Target, a YbjN domain-containing protein from the Terrabacteria group: MKEPLPSPSATVTQDAILASVVAFFQANDWSFSQHETEPILQMQYQGENGEWLFTVRVREMPGQVVFYSACPVMVPEKKRLAVAEFLTRANYDLIIGNFELDFEGGGVLYKTASIVNQGTDLSSQLIGQLVFVNVMTMDRYLPGLMSVIYANVSPSEAIAQIEQTPTPENP

Starting minibinder: GKEKKRLILLLYYVAPELVESAKASQKAGKTVKETIAEALRELKANGQKEKAREVLDKGMGMFKHIDLDDLKAIVQ

Predicted structure:
């Protein structure tokens, strides 16, 4: 009896990562659409402060899972420098993930990601943690982002309003 | 709802061992507040008082429209 040839590792790794993420969202009853040909999942996330498109993209070489929350509005050109300052201030102490501003189109994303080794399963705990940090950080900063765009609030004041919630004893 | 998803994500972050029991409680029709209370009682019973405080503290920040103040007594 002949032994089967091993499958190409790069293709199996992407499929395994995608399957783990699909299983996570299915097990938690999230509604999502799966792209027909690309390793992309998309869904709407309803936060406390807004609703936005949440996207998962799987990549290879190395294996990667990337999560994106997309700000529901595009930043007008005249506000992009102020928003850039706001996002830079927000990013300063963030440990997992970061905000991105597309200066050409005005899109704002929050990104979390992990490298996934070919021989390592992507656990539901890790997926859940990367999703949690992603959507909660976008939700936390979304009001400040809107105030900079629409209410002419300075970036530093908008950050102070979001980050002053703790008492003086608990900065 | 959206609040049920947020609670499950919170538990994946702080107390992943409680995720399956929380899902079961939600399927049985329990509210977010009731499910948090169960999680706090289980964590306290297991001697994990600091983890219970973390669940409550993050829950209070995430569910501002739900009054969780009376749950403080569980984690004392």
């Amino acid at each position: 009896m002949k032994e089967p040839l091993p499958s190409p590792s790069a293709t199996v790794t992407q499929d395994a990562i995608l399957a783990s993420v699909v299983a996570f969202f299915q097990a938690n009853d999230w509604s999502f659409s799966q792209h027909e040909t690309e390793p992309i999942l998309q869904m709407q996330y309803q936060g406390e402060n807004g609703e936005w498109l949440f996207t998962v993209r799987v990549r290879e070489m190395p294996g990667q899972v990337v999560f994106y929350s997309a700000c529901p509005v595009m930043v007008p050109e005249k506000k992009r420098l102020a928003v850039a300052e706001f996002l830079t201030r927000a990013n300063y102490d963030l440990i997992i993930g970061n905000f991105e501003l597309d200066f050409e189109g005005g899109g704002v994303l929050y990104k979390t990601a992990s490298i996934v080794n070919q021989g390592t399963d992507l656990s539901s705990q890790l997926i859940g943690q990367l999703v949690f940090v992603n959507v909660m950080t976008m939700d936390r900063y979304l009001p400040g982002l809107m105030s900079v765009i629409y209410a002419n609030v300075s970036p530093s004041e908008a950050i102070a309003q979001i980050e002053q919630t703790p008492t003086p004893e608990n900065p | 709802g959206k609040e049920k998803k947020r609670l499950i994500l919170l538990l994946y972050y702080v107390a992943p061992e409680l995720v399956e029991s929380a899902k079961a409680s939600q399927k049985a029709g329990k509210t977010v507040k009731e499910t948090i209370a169960e999680a706090l009682r289980e964590l306290k019973a297991n001697g994990q008082k600091e983890k219970a405080r973390e669940v409550l503290d993050k829950g209070m920040g995430m569910f501002k429209h739900i009054d969780l103040d009376d749950l403080k007594a569980i984690v004392q």

All structures and effects on binding described here came from computational prediction, so they are plausible estimates and not measurements.

The first step, K2→R + I8→L, gave a poorer predicted binder than the starting design, which remained the baseline. In the binder's first helix, K2 had rested against target Q46, whereas the arginine formed a salt bridge with target E48. Position 8 only grazed target N28 with either side chain, but binder K23 lost its hydrogen bond to N28. That loss may have outweighed the new salt bridge, though neither change was tested alone.

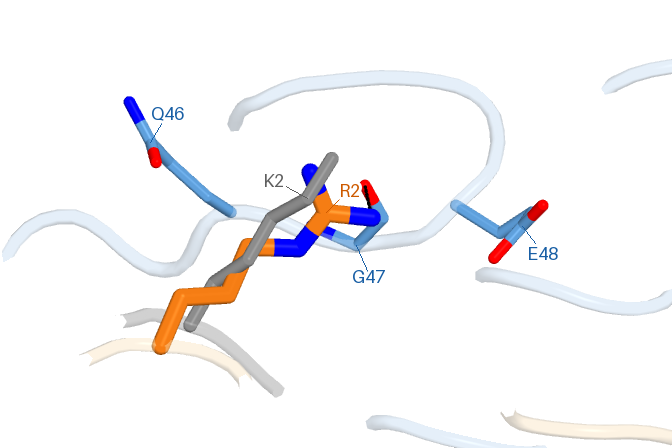
K2→R beside target Q46, G47 and E48, with the old side chain in gray, the new one in orange and target residues in blue. Only one of the repeated predictions is pictured each time, with dashes for its possible hydrogen bonds; the text follows the consensus of the predictions, so the two can differ.

With P16→Y, the design was predicted to bind far worse. The proline, in the binder's second helix, had sat against target Q125. The variant could not be placed reliably on the target, so the tyrosine's contacts were unknown. A large aromatic ring may not have fitted where the compact proline did.

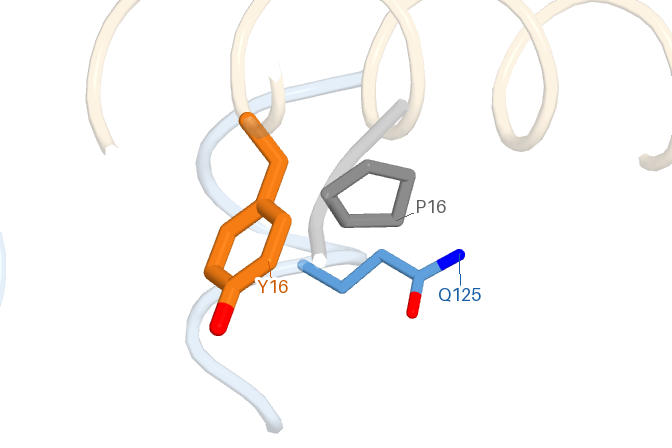
P16→Y near target Q125, with the variant laid onto the earlier design's pose.

K5→G made the design a poorer predicted binder. The lysine in helix 1 had lain against target W30, and glycine kept no lasting contact with the target. The hydrocarbon stretch of a lysine can cover part of an indole ring, so the change probably removed useful packing. Glycine may also have loosened the helix.

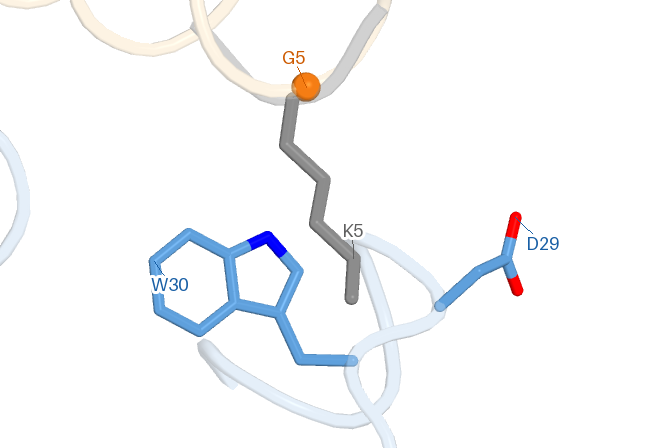
K5→G with target D29 and W30.

The next step combined L9→V + Y12→T, and the result was predicted to bind far worse. Both positions lay in helix 1. Binder L9 had nestled among target W30, V131 and F132, while Y12 had contacted target F24, N28, S124, Q125 and G128 and hydrogen-bonded to N28. No dependable arrangement of the complex emerged for the variant. The shorter, β-branched replacements probably left this surface poorly filled, but their separate costs could not be told apart.

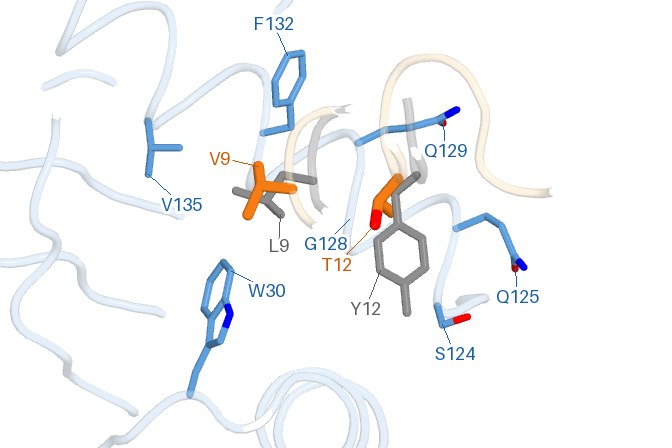
L9→V + Y12→T among target W30, S124, Q125, G128, Q129, F132 and V135.

After K23→Q, in helix 2, the binder was predicted to bind worse. The lysine had hydrogen-bonded to both target N28 and the backbone of target A27. Glutamine preserved only the bond to N28, suggesting that the longer, positively charged lysine was better at reaching the backbone carbonyl.

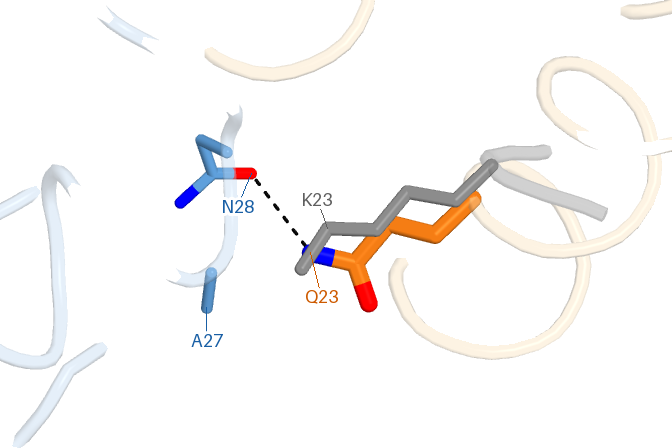
K23→Q next to target A27 and N28.

M62→I produced a better predicted binder and became the baseline. From helix 4, the methionine had touched target F132 and M136. Isoleucine kept only the F132 contact, and binder E3 now sat near the like charge of target E48. These contacts did not explain the gain, although a less flexible hydrophobic side chain may have settled against F132 more readily.

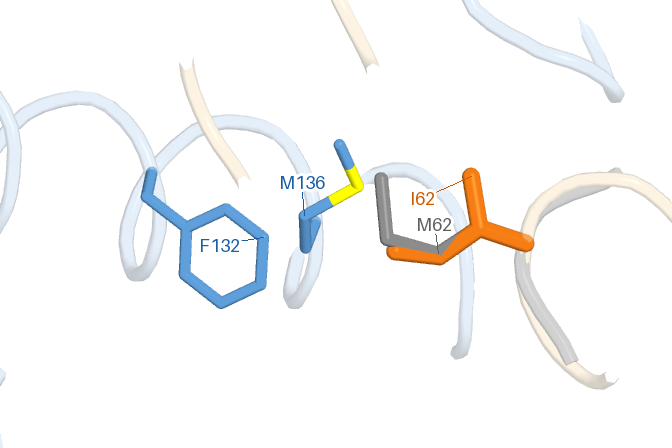
M62→I with target F132 and M136.

Made on that new baseline, R6→P was predicted to bind worse. The arginine had formed a salt bridge with target E48 and leaned on target M136, and proline retained only the M136 contact. Elsewhere, binder K5 picked up target M43 and Y45, and binder E3 was no longer close to E48. Proline lacks the backbone hydrogen that a helix uses for bonding, so these shifts may have reflected a distorted helix 1.

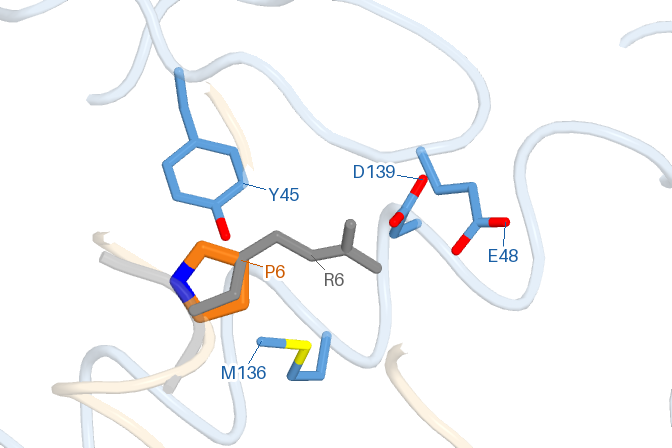
R6→P surrounded by target Y45, E48, M136 and D139.

The pair E3→D + Q26→L was predicted to bind better, and both changes were carried forward. Binder E3 in helix 1 had been close to the negatively charged target E48, while the shorter aspartate made no persistent contact in this model. Position 26 in helix 2 had no regular contact with the target before or after. Less repulsion, or a helix steadied by leucine, could have contributed, but the step did not separate them.

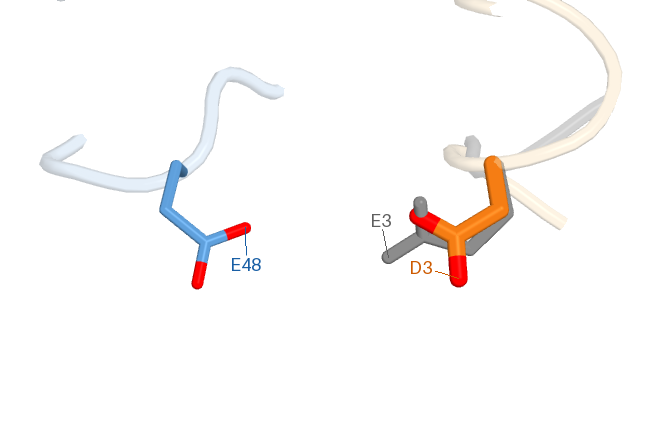
E3→D and target E48.

K5→Y yielded a far poorer predicted binder. Like the lysine, the tyrosine lay against target W30, and it also reached target Y45 and hydrogen-bonded to the backbone of target Q46. The added contacts gave no explanation for so large a drop. The site may have favored lysine's positive charge or its flexibility over a rigid ring.

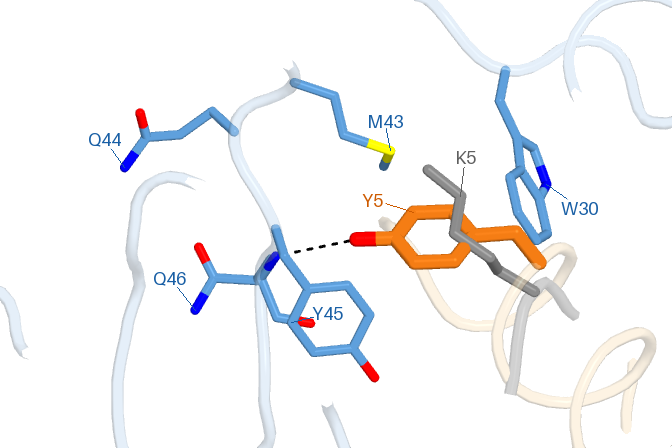
K5→Y alongside target W30, M43, Q44, Y45 and Q46.

A design carrying R6→E + G61→Q was predicted to bind worse than the baseline. Glutamate still touched target M136 but could not form the arginine's salt bridge with target E48. In helix 4, the new glutamine reached target T167 and P168, where glycine had made no stable contact. Binder K2 also gained target G47, and binder Y12 lost its packing against target N28. An acidic side chain near E48 was a plausible liability, although the glutamine could have shared the blame.

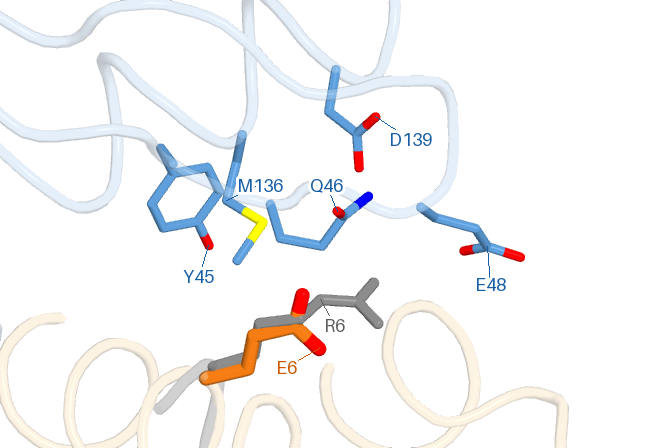
R6→E with target Y45, Q46, E48, M136 and D139.

R53→I left predicted binding essentially unchanged and was not kept. Neither arginine nor isoleucine at this helix 4 position engaged the target consistently, which probably explained why exchanging a charged side chain for a hydrophobic one mattered so little.

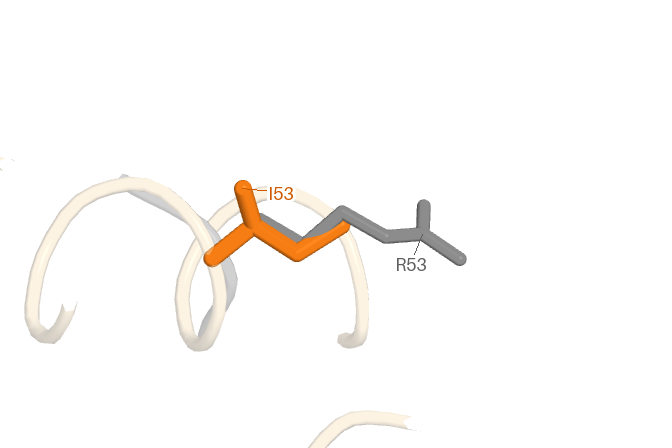
R53→I, with no target residue near enough to be drawn.

Together, I8→T + H65→Y made a poorer predicted binder. Threonine skimmed target N28 much as isoleucine had. At loop position 65, tyrosine pressed against target E48, which histidine had only brushed, and binder I62 gained contact with target M136. However, binder K23 lost its hydrogen bond to N28. The same bond had disappeared in the earlier step that included I8→L, hinting that I8 helped position K23, though a second change was present each time.

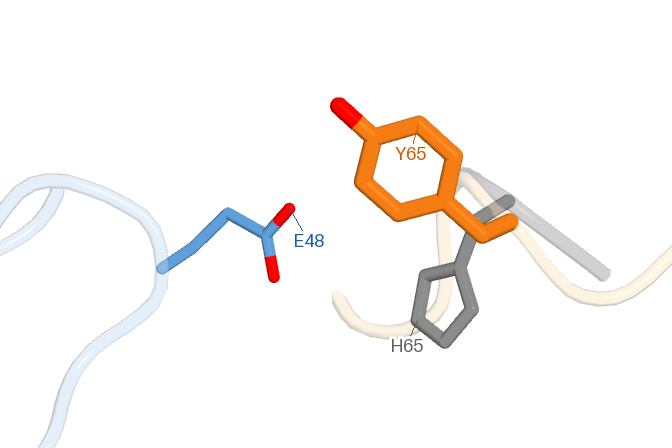
H65→Y beside target E48.

With R6→A, the design was predicted to bind better, and it became the baseline. Alanine gave up the salt bridge with target E48 and made only glancing contact with target Y45 and M136. Meanwhile, binder H65 gained a hydrogen bond to E48 and binder I62 met M136, although binder D3 came near the like charge of E48. A small, helix-favoring residue may have let its neighbors settle onto the target. The arginine's salt bridge thus appeared dispensable, and its loss alone was unlikely to explain the proline and glutamate results.

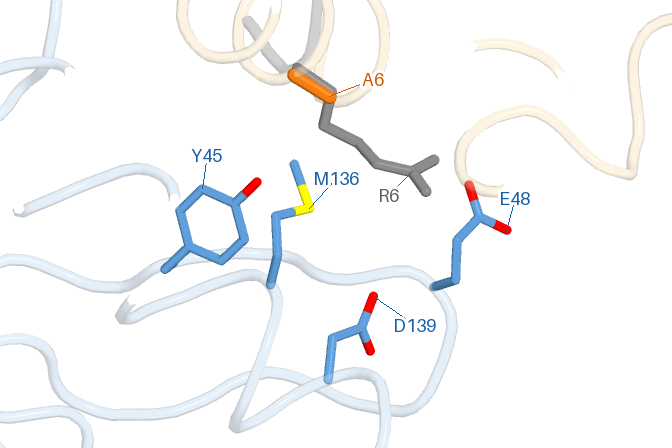
R6→A among target Y45, E48, M136 and D139.

I62→N was a poorer predicted binder than this baseline. Isoleucine had contacted both target F132 and M136, and asparagine held on to M136 alone. A polar amide probably suited this hydrophobic patch badly. Across the residues tried at binder position 62, the predictions favored a nonpolar side chain that reached F132.

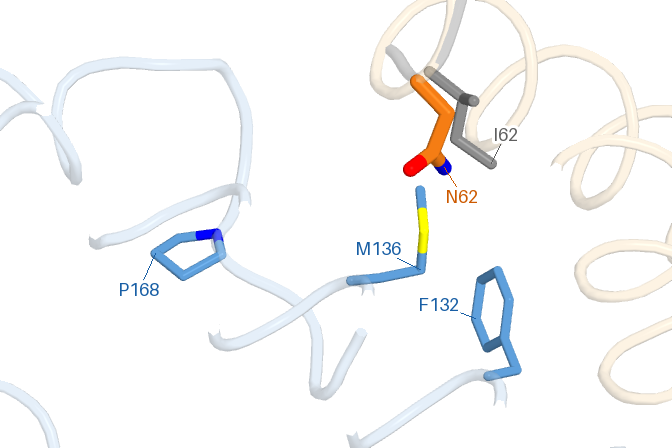
I62→N near target F132, M136 and P168.

The variant with K23→A was predicted to bind worse. The lysine's hydrogen bonds to target N28 and the backbone of target A27 both vanished, and alanine offered no lasting contact in their place. Together with the glutamine result, this suggested that the position needed a long hydrogen-bond donor able to serve both partners.

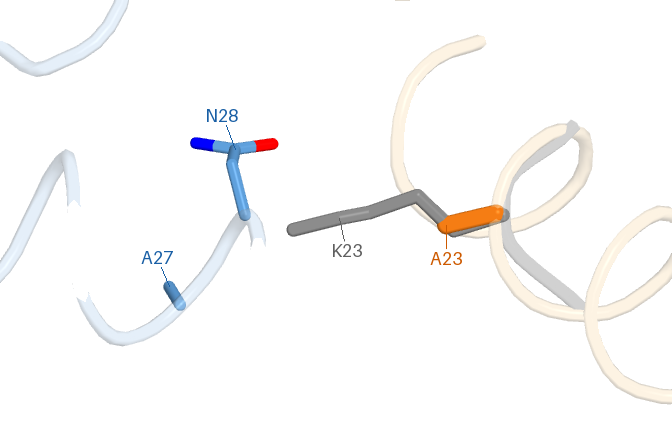
K23→A with target A27 and N28.

Combining K5→L + Y12→S gave a far poorer predicted binder. In the baseline, binder K5 had covered target W30, and binder Y12 had fitted against target F24, S124, Q125 and G128 while hydrogen-bonding to N28. The variant's position on the target was too uncertain for new contacts to be read. Both steps that shrank Y12 ended this way, which pointed to its ring as an anchor. Neither isolated it, however, and other replacements of K5 had been costly on their own.

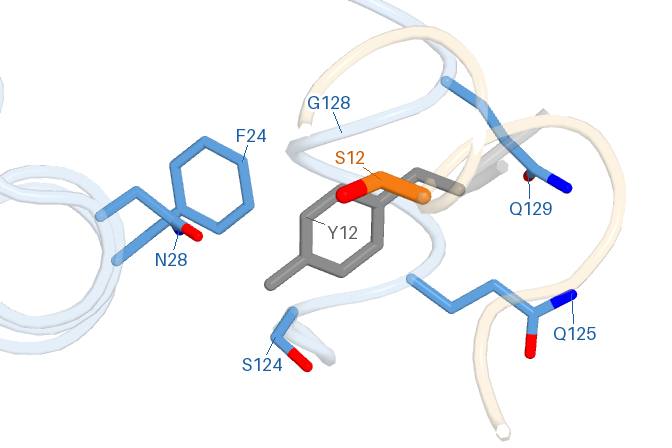
Y12→S amid target F24, N28, S124, Q125, G128 and Q129.

K2→Y led to a design that was predicted to bind worse. In this baseline, the lysine had touched target Q46 and formed a salt bridge with target E48. Tyrosine spread across target Q46, G47 and E48 without pairing charges, and binder D3 was no longer near E48. The broader contact and eased repulsion apparently did not make up for the lysine's charge.

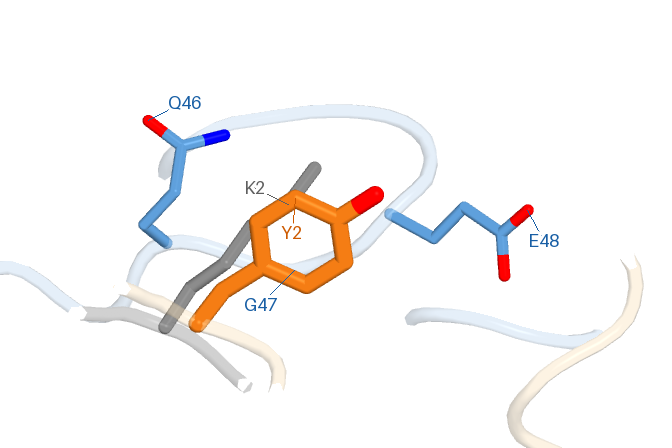
K2→Y along target Q46, G47 and E48.

With I8→K + K23→F, the binder was predicted to bind far worse. The new lysine at position 8 made fuller contact with target N28 than isoleucine had and added a salt bridge to target D29. Phenylalanine at position 23 only brushed target A27 and D29, and the hydrogen bonds to A27 and N28 were gone. Their loss was consistent with the other poor results at position 23, but the larger drop could have involved either change.

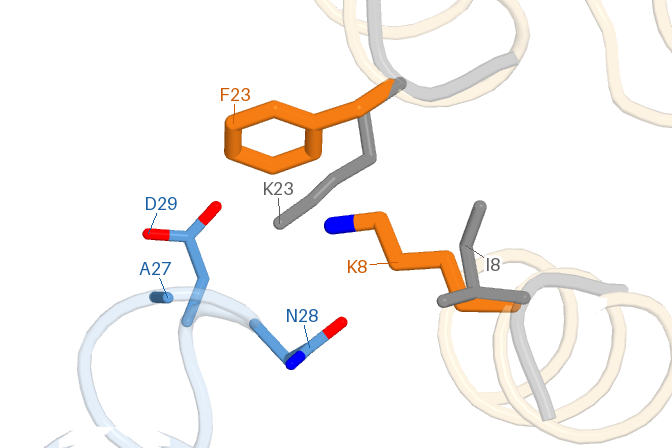
I8→K + K23→F facing target A27, N28 and D29.

The best design overall carried E3→D + R6→A + Q26→L + M62→I. It was predicted to bind far better than the starting design, and its interface was modelled with confidence.

Final sequence: GKDKKALILLLYYVAPELVESAKASLKAGKTVKETIAEALRELKANGQKEKAREVLDKGMGIFKHIDLDDLKAIVQ

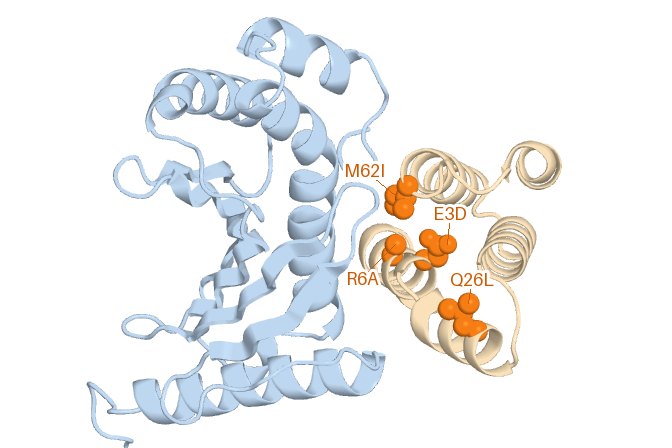
The whole final complex, with the target in pale blue, the binder in pale orange and the side chains that differ from the start as orange spheres.

Overall, the predictions favored a binder that covered the target's aromatic and hydrophobic surface with helix 1. Binder L9, L10 and Y13 gathered around target F132, and Y12 lay between target F24 and the helix bearing S124, Q125 and G128 while hydrogen-bonding to N28. A hydrophobic residue at binder position 62, preferably isoleucine, extended this core over target F132 and M136, and the compact P16 suited the spot beside target Q125. Around the core, lysine was preferred at binder positions 2, 5 and 23, facing target E48, W30 and the A27/N28 pair respectively. Position 6 did best as a small alanine, with binder H65 hydrogen-bonding to E48. Binder D3 and L26 were supported only as a pair.

The predictions argued against proline at binder position 6, glycine at 5, a polar amide at 62, tyrosine at 2, 5 or 16, and every tested replacement of K23. On the weaker evidence of combined changes, they also disfavored shrinking L9 or Y12, replacing I8, and placing an acid at position 6. Extra contacts at the rim did not reliably improve predicted binding, and the favored designs kept both the hydrophobic core and the hydrogen bonds around target N28 intact.